Mutating a nanobody against a DUF1801 domain-containing protein

The starting design was a nanobody whose CDR loops and neighbouring framework sat across strands and loops of the target, a DUF1801 domain-containing protein from the Bacteroidota/Chlorobiota group. Nothing here was measured: every structure and every effect on binding was predicted.

Target sequence: MNYSKAVSDYINFAPSDQFEILETLRKLIHTNVKNVSEAIKWNMPVFSNPKNFCYLQSTKNHVTLGFYNPERINDSANLLEGTGKVMKHVKIKSKDEINTELFSKWLKIVSS

Starting nanobody: EVQLVESGGGLVQAGGSLRLSCVASGISIEDGIVAWYRQPPGNERDWVATIFGEIENYADSVKGRFTVSRDNAKNTLYLQMNSLEPEDTATYYCWDEFHDIWGQGTLVTVSS

Computed backbone of the complex, before any changes:
């Protein structure tokens, strides 16, 4: 996995209850998308191949997993939040909220 | 035609405040990634602040002093700059990530 030190540092400085969430999501991104580049952009991890396709953000109360081009996602359960057409996100408060199968599908769609 | 137009720059004493505006036309900046950058004299353009959706991120050098905001009804991005320091002297640009367009810039000069 092509992990950058800057993103590793970001995750290590996150609240301790969010570390496992962030590492799980980071691994999910790299597992489901080939040749992923990661960097800190705008003080948060941004993932690209070669265009930006998703981001992670640690906030006070949750982790955000955001997606570029959400119109390509068939979100029948209406899980994506946000009013914009260029980006939407999900908020994750615990590892149990990580829908691995669904997020893997979405990551493949927005990165292709 | 798509256009970003910055305004509100000027000369201000150290410790002072300014509010910059960036009016978008031909595109909507609602819930997309829009950002402020600045170019100090003789230097490269540096990231200042980003807003997208409900997320605001700031460069460490301005955190706590600057606030980015967006008025969707006016299609306008703002940068409130407080406690200005001479090192904040720069031309300030707004940027729309999705369209990869920049405004013309507005000059801020902070004197001691």
């Amino acid at each position: 996995m092509n992990y950058s030190k800057a993103v590793s540092d970001y995750i290590n400085f996150a609240p301790s209850d969010q570390f496992e969430i962030l590492e799980t999501l980071r691994k999910l991104i790299h597992t489901n998308v080939k040749n992923v580049s990661e960097a800190i952009k705008w003080n948060m991890p941004v993932f690209s191949n070669p265009k930006n396709f998703c981001y992670l953000q640690s906030t006070k109360n949750h982790v955000t997993l955001g997606f570029y081009n959400p119109e390509r996602i068939n979100d029948s359960a209406n899980l994506l939040e946000g009013t914009g057409k260029v980006m939407k996100h999900v908020k994750i408060k615990s590892k149990d909220e990580i829908n691995t199968e669904l997020f893997s599908k979405w990551l493949k769609i927005v990165s292709s | 035609e798509v256009q970003l137009v910055e305004s509100g720059g000027g000369l201000v004493q150290a410790g002072g405040s300014l509010r910059l505006s960036c009016v978008a036309s031909g595109i909507s900046i609602e819930d997309g990634i829009v950002a402020w950058y600045r170019q100090p004299p003789g230097n490269e353009r540096d990231w200042v602040a980003t807003i997208f959706g409900e997320i605001e991120n700031y460069a460490d050098s301005v955190k706590g002093r600057f606030t980015v905001s967006r008025d969707n009804a006016k299609n306008t991005l703002y940068l409130q700059m407080n406690s200005l320091e001479p090192e904040d002297t720069a031309t300030y640009y707004c940027w729309d990530e999705f369209h990869d367009i920049w405004g013309q810039g507005t000059l801020v000069t902070v004197s001691s």

Numbering runs sequentially along each chain, without an antibody scheme. Target W42, on a loop, was surrounded by binder I33, Y37, W47, T50, N57, W95 and E97. CDR2 also lay against the target's strands, while CDR1 and CDR3 reached the stretch from target G84 to M87. Each candidate was made from the parent sequence, the best design up to that point.

1. The first candidate changed E to S at position 30, G to E at 32 and I to M at 33 in CDR1, plus E to L at 54 in CDR2. E30 and G32 had grazed the target, I33 had touched target W42 and M87, and E54 had formed a salt bridge with target K91. Think of this set as a predicted downgrade to binding. No reliable pose emerged, and no single mutation could be blamed.

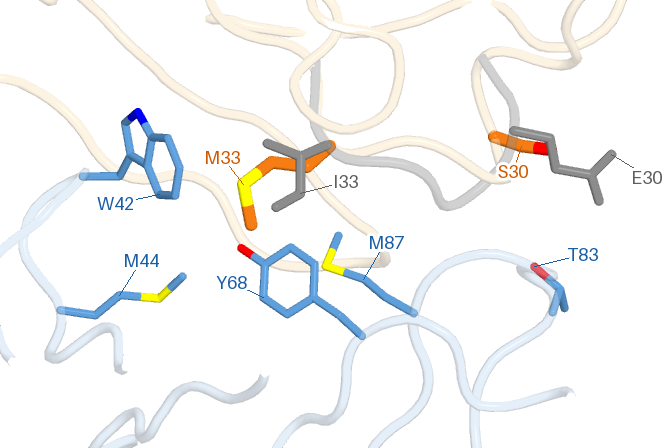
I to M at 33 and E to S at 30 near target W42, T83 and M87, with old side chains gray, new ones orange and target residues blue. Here and below, any dashes link polar atoms that lie close in one sampled model; a bond that most other predictions lack is treated as absent in the text.

2. Next came F to V at position 52 and G to D at 53, in CDR2. F52 had rested on target M44 and Y55; G53 had no steady partner. This pair was flagged as probably tighter than the parent sequence, and was kept. V52 preserved those contacts, while D53 hydrogen-bonded to target Y55 and H89. The new polar anchor plausibly outweighed the loss of binder N57's bond to target Q57.

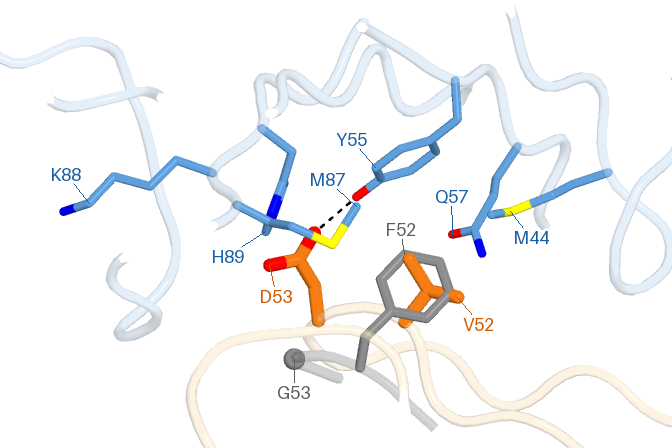
F to V at 52 and G to D at 53, with target M44, Y55 and H89.

3. This candidate changed T to Y at position 50, I to E at 55, A to L at 59 and E to Y at 97. T50 had touched target W42, I55 target Q57, and A59 faintly target N43; CDR3's E97 had met target W42, N52 and Y68. With these included, the binder was expected to fall far short of the parent sequence. It found no convincing pose; crowding around target W42 was one possibility.

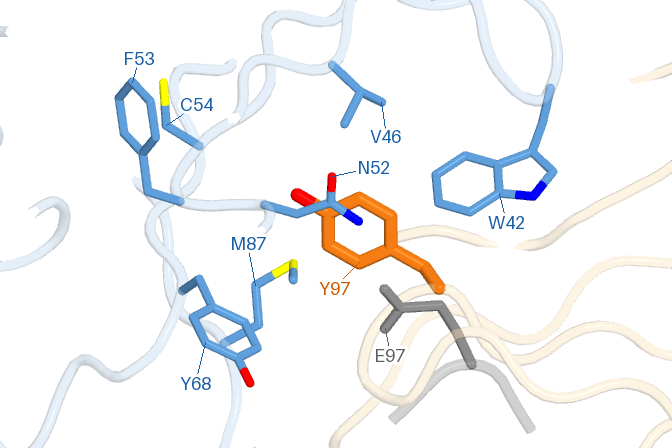
E to Y at 97, with target W42, N52 and Y68.

4. N to D at position 57 replaced a CDR2 amide that hydrogen-bonded to the backbone of target W42. The binder bearing it was predicted to engage far less tightly than the parent sequence, and had no dependable pose. Aspartate matches asparagine's size but adds charge and cannot donate a hydrogen bond, which probably mattered here.

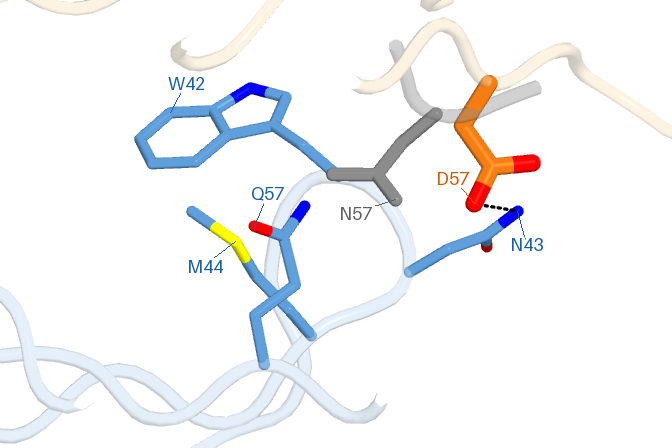
N to D at 57, with target W42, N43 and Q57.

5. D to Y at position 31 altered a CDR1 residue lying against target K85 and V86, with a backbone-to-backbone bond to the latter. Think of it as a computed downgrade. The tyrosine lay on target T83 and G84 instead, without that bond, suggesting that its bulk shifted the loop.

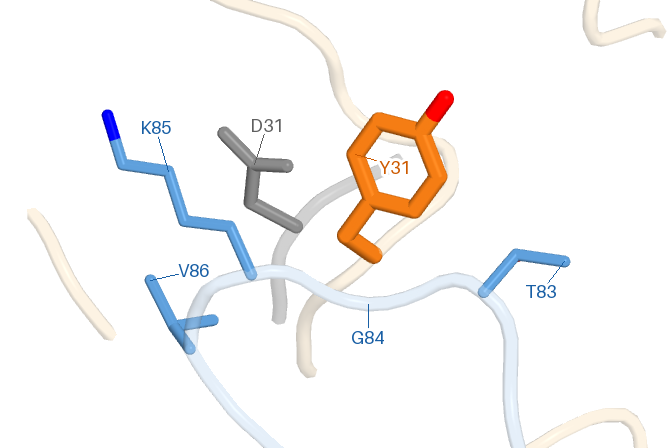
D to Y at 31, with target T83, G84, K85 and V86.

6. Here the mutations were T to D at position 50, N to Y at 57 and F to W at 98. T50 and N57 had contacted target W42, and CDR3's F98 target V86. The trio was flagged as probably far looser than the parent sequence. No trustworthy pose remained; losing the asparagine may have sufficed.

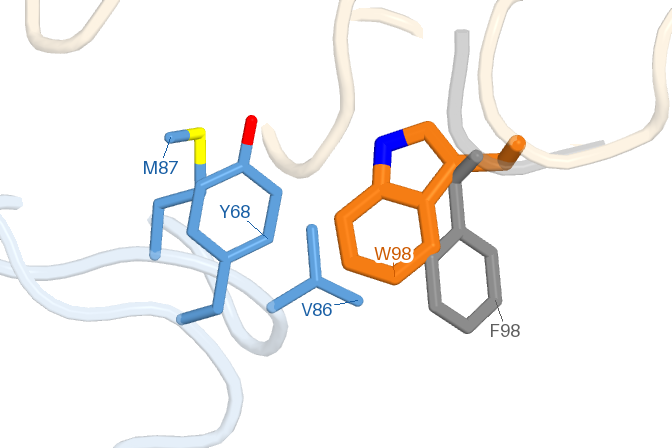
F to W at 98, laid onto the parent's pose, with target Y68, V86 and M87.

7. G to R at position 32 and I to T at 33 accompanied N to D at 57. G32 had brushed target V86 and M87, I33 had touched target W42 and M87, and N57 had held the target backbone. Carrying these, the binder was expected to underperform the parent sequence badly. It again lacked a credible pose, as with D57 alone, so little was learned about CDR1.

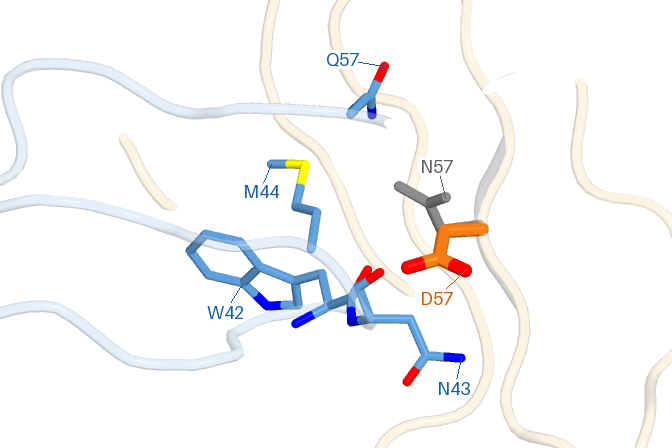
N to D at 57, laid onto the parent's pose, with target W42, N43 and Q57.

8. N to A at position 57 trimmed the side chain bonded to target W42's backbone. This binder was modelled as engaging far less tightly than the parent sequence, with no settled pose. Alanine adds neither charge nor bulk, so the missing amide was the likely cause.

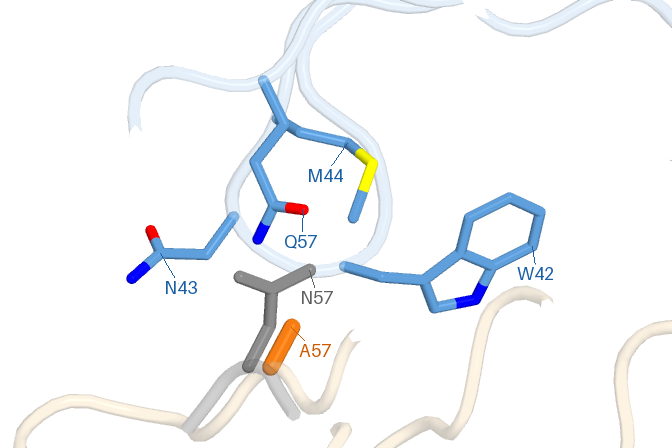
N to A at 57, with target W42, N43 and Q57.

9. E to Y at position 97 now came alone. The glutamate had pressed against target W42 and Y68 and hydrogen-bonded to target N52. Think of the swap as a predicted step down. Tyrosine kept those contacts, but binder N57 lost its bond to target W42, perhaps because the ring nudged that loop.

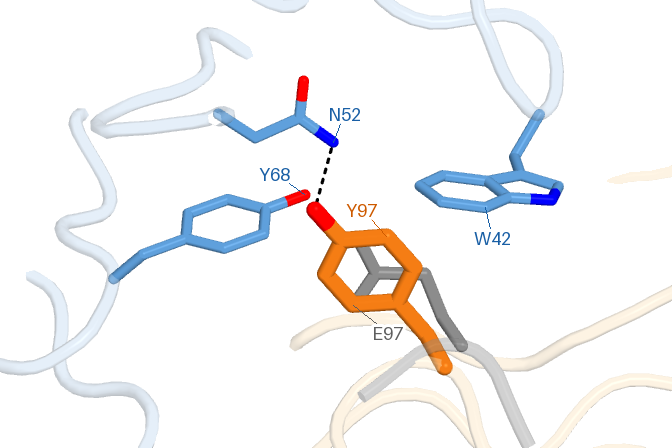
E to Y at 97, with target W42, N52 and Y68.

10. This candidate combined V to D at position 52, D to G at 53 and F to L at 98. V52 had touched target M44 and Y55, D53 had bonded to target Y55 and H89, and F98 had met target V86. It was flagged as probably much looser than the parent sequence, and could not be placed confidently. Putting charge on a hydrophobic patch while removing a polar anchor may explain why.

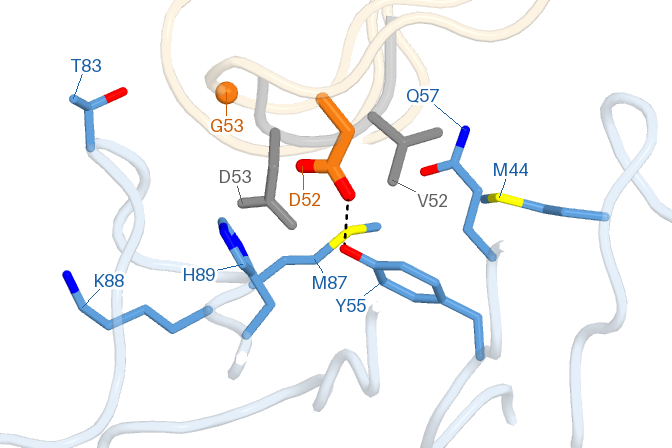
V to D at 52 and D to G at 53, with target M44, Y55 and H89.

11. I to P at position 33 changed the CDR1 residue touching target W42 and M87. With proline included, the binder was expected to underperform the parent sequence. Both contacts survived, so they offered no explanation; proline may have constrained the loop awkwardly.

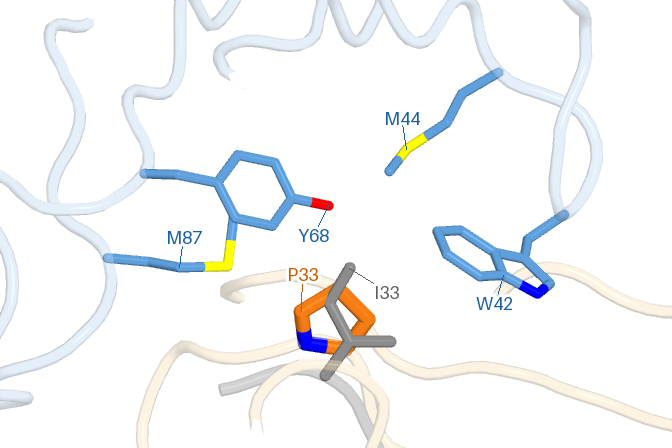
I to P at 33, with target W42 and M87.

12. I to Y at position 55 replaced a CDR2 residue resting on target Q57. The binder bearing it was predicted to engage far more tightly, and became the parent sequence. The tyrosine spread over target Q57, T59 and T64 and hydrogen-bonded to target H62 and T64, while binder N57 regained its bond to target Q57. A long ring with a polar tip apparently suited this polar surface.

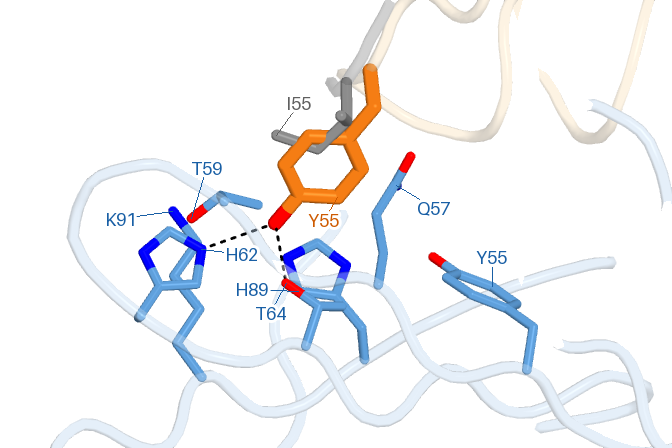
I to Y at 55, with target Q57, T59, H62 and T64.

13. Y to F at position 55 removed the hydroxyl bonded to target H62 and T64, while F to V at 98 shrank the residue on target V86. Think of the pair as a modelled downgrade. F55 touched target Q57, T64 and H89 without hydrogen bonds, and V98 still reached target V86. That pointed to the hydroxyl, without isolating it.

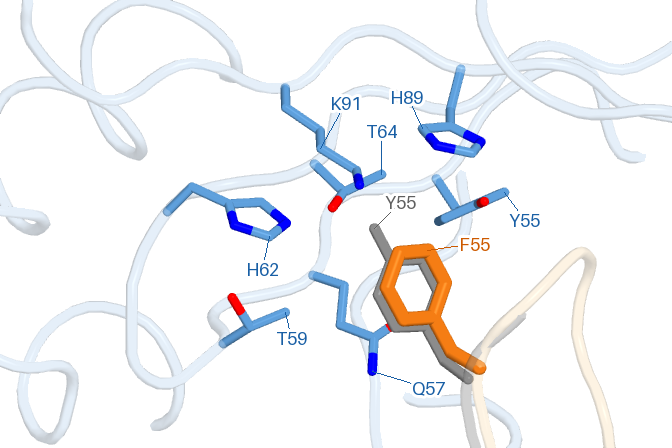
Y to F at 55, with target Q57, H62, T64 and H89.

14. I to F at position 33, T to I at 50 and N to T at 57 all changed neighbours of target W42. They were flagged as probably far looser than the parent sequence. F33 additionally reached target M44 and Y55, and T57 kept the backbone bond but not the one to target Q57. Binder Y55 lost target T64, suggesting that the added packing displaced CDR2.

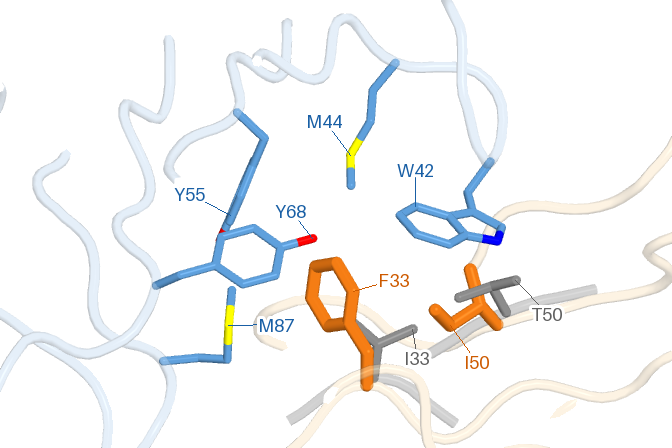
I to F at 33 and T to I at 50, with target W42, M44, Y55 and M87.

15. Next were Y to F at position 55, N to G at 57 and E to H at 97. The old residues had hydrogen-bonded to target H62 and T64, W42 and Q57, and N52 and Y68, respectively. With these mutations included, the binder was expected to trail the parent sequence by far. No firm pose appeared, plausibly because so much polar anchoring changed at once.

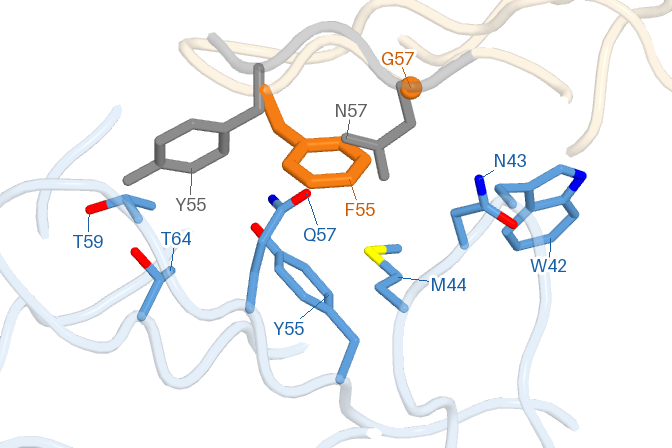
Y to F at 55 and N to G at 57, laid onto the parent's pose, with target W42, Q57 and T64.

16. E to D at position 54 shortened the acid that touched target H89 and paired with target K91. This binder was predicted to engage far less tightly than the parent sequence. The salt bridge survived, but D54 left target H89 and binder Y55 left target T64. In this setting, the shorter reach may have pulled CDR2 out of place.

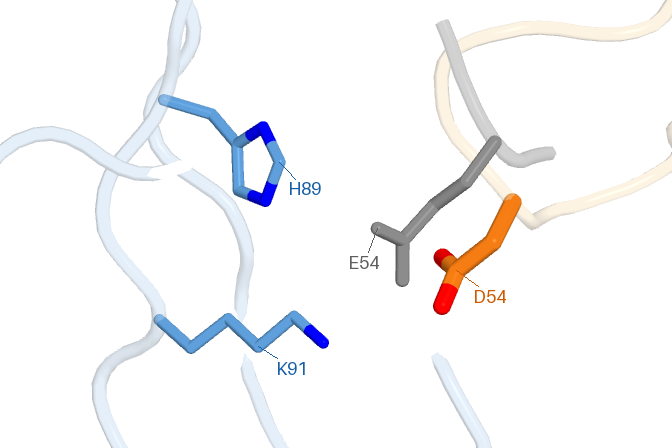
E to D at 54, with target H89 and K91.

17. V to T at position 52 came with Y to A at 58. V52 had sat against target M44, Y55 and M87; Y58's backbone had bonded to target N43. Think of these as a large predicted downgrade. A58 kept that bond, but T52 only skimmed the target, hinting that the patch preferred a nonpolar partner, although the lost tyrosine could also have mattered.

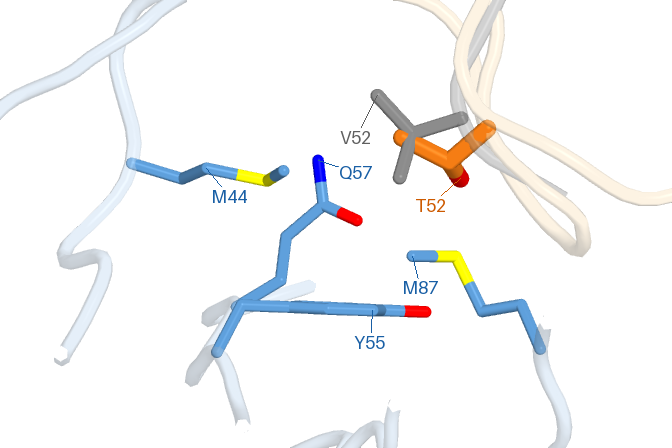
V to T at 52, with target M44, Y55 and M87.

18. This candidate changed E to L at position 30, I to V at 33, V to I at 52 and E to D at 54. E30 had no steady partner, I33 and V52 had shared target M87, and E54 had met target H89 and K91. The set was flagged as probably tighter, and became the parent sequence. L30 stayed free, V33 kept its contacts, and I52 additionally reached target W42. D54 lay on target G82 and H89 without the salt bridge, and binder D53 gained contact with target Y55 and M87. Repacking may have accommodated the aspartate that had fared poorly alone.

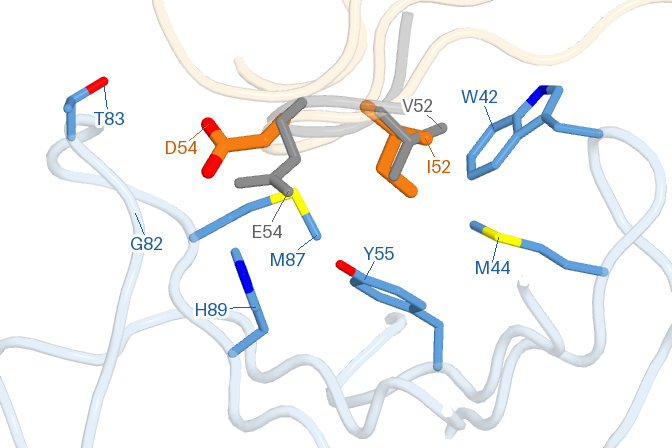
V to I at 52 and E to D at 54, with target W42, M44, G82, M87 and H89.

19. I to G at position 29, in CDR1, joined F to R at 98 and D to E at 100, in CDR3. None of the old residues had a steady partner by then. With these included, the binder was expected to outbind the parent sequence, and they were kept. R98 lay against target V86, E100 grazed target K51, and G29 touched nothing steadily. Binder V33 gained target Y68, while binder D31 and D60 lost hydrogen bonds, so the contacts gave no clear explanation.

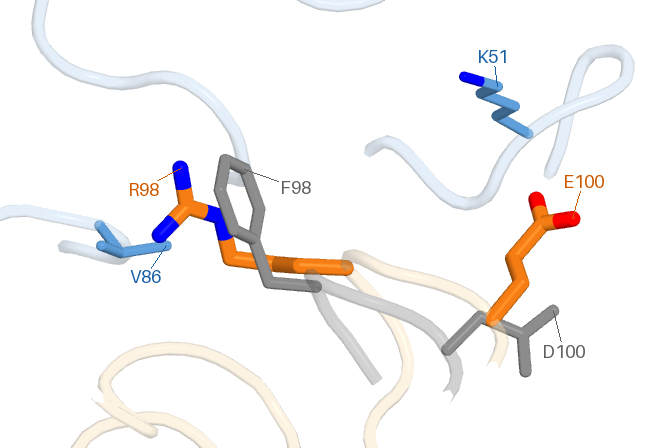
F to R at 98 and D to E at 100, with target K51 and V86.

That last candidate was the best overall, carrying the mutations of candidates 2, 12, 18 and 19. It had a confidently modelled interface and was predicted to bind far better than the start.

Final nanobody: EVQLVESGGGLVQAGGSLRLSCVASGISGLDGVVAWYRQPPGNERDWVATIIDDYENYADSVKGRFTVSRDNAKNTLYLQMNSLEPEDTATYYCWDERHEIWGQGTLVTVSS

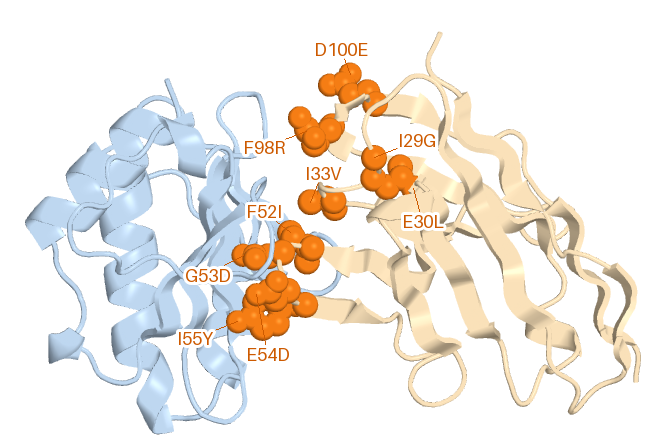
The whole final complex, with the target pale blue, the binder pale orange and side chains that differ from the start as orange spheres.

For this target, the predictions favored enclosing its W42 with binder Y37, W47, T50 and W95, plus compact hydrophobic residues at 33 and 52 that also covered target M44, Y55 and M87. Around that core they favored polar anchors on the binder: asparagine at 57 for target W42's backbone and Q57, tyrosine at 55 for target T64, aspartate at 53 for target Y55 and H89, and glutamate at 97 for target N52 and Y68. Position 54 depended on its neighbours, with aspartate finally bonding to target T83.

Above all, the predictions argued against replacing binder N57, since every candidate that did so fared far worse. They also disfavored tyrosine at 31 or 97, proline at 33 and, on evidence from combined mutations only, polar residues at 52, substitutions at 50 and removing the hydroxyl at 55.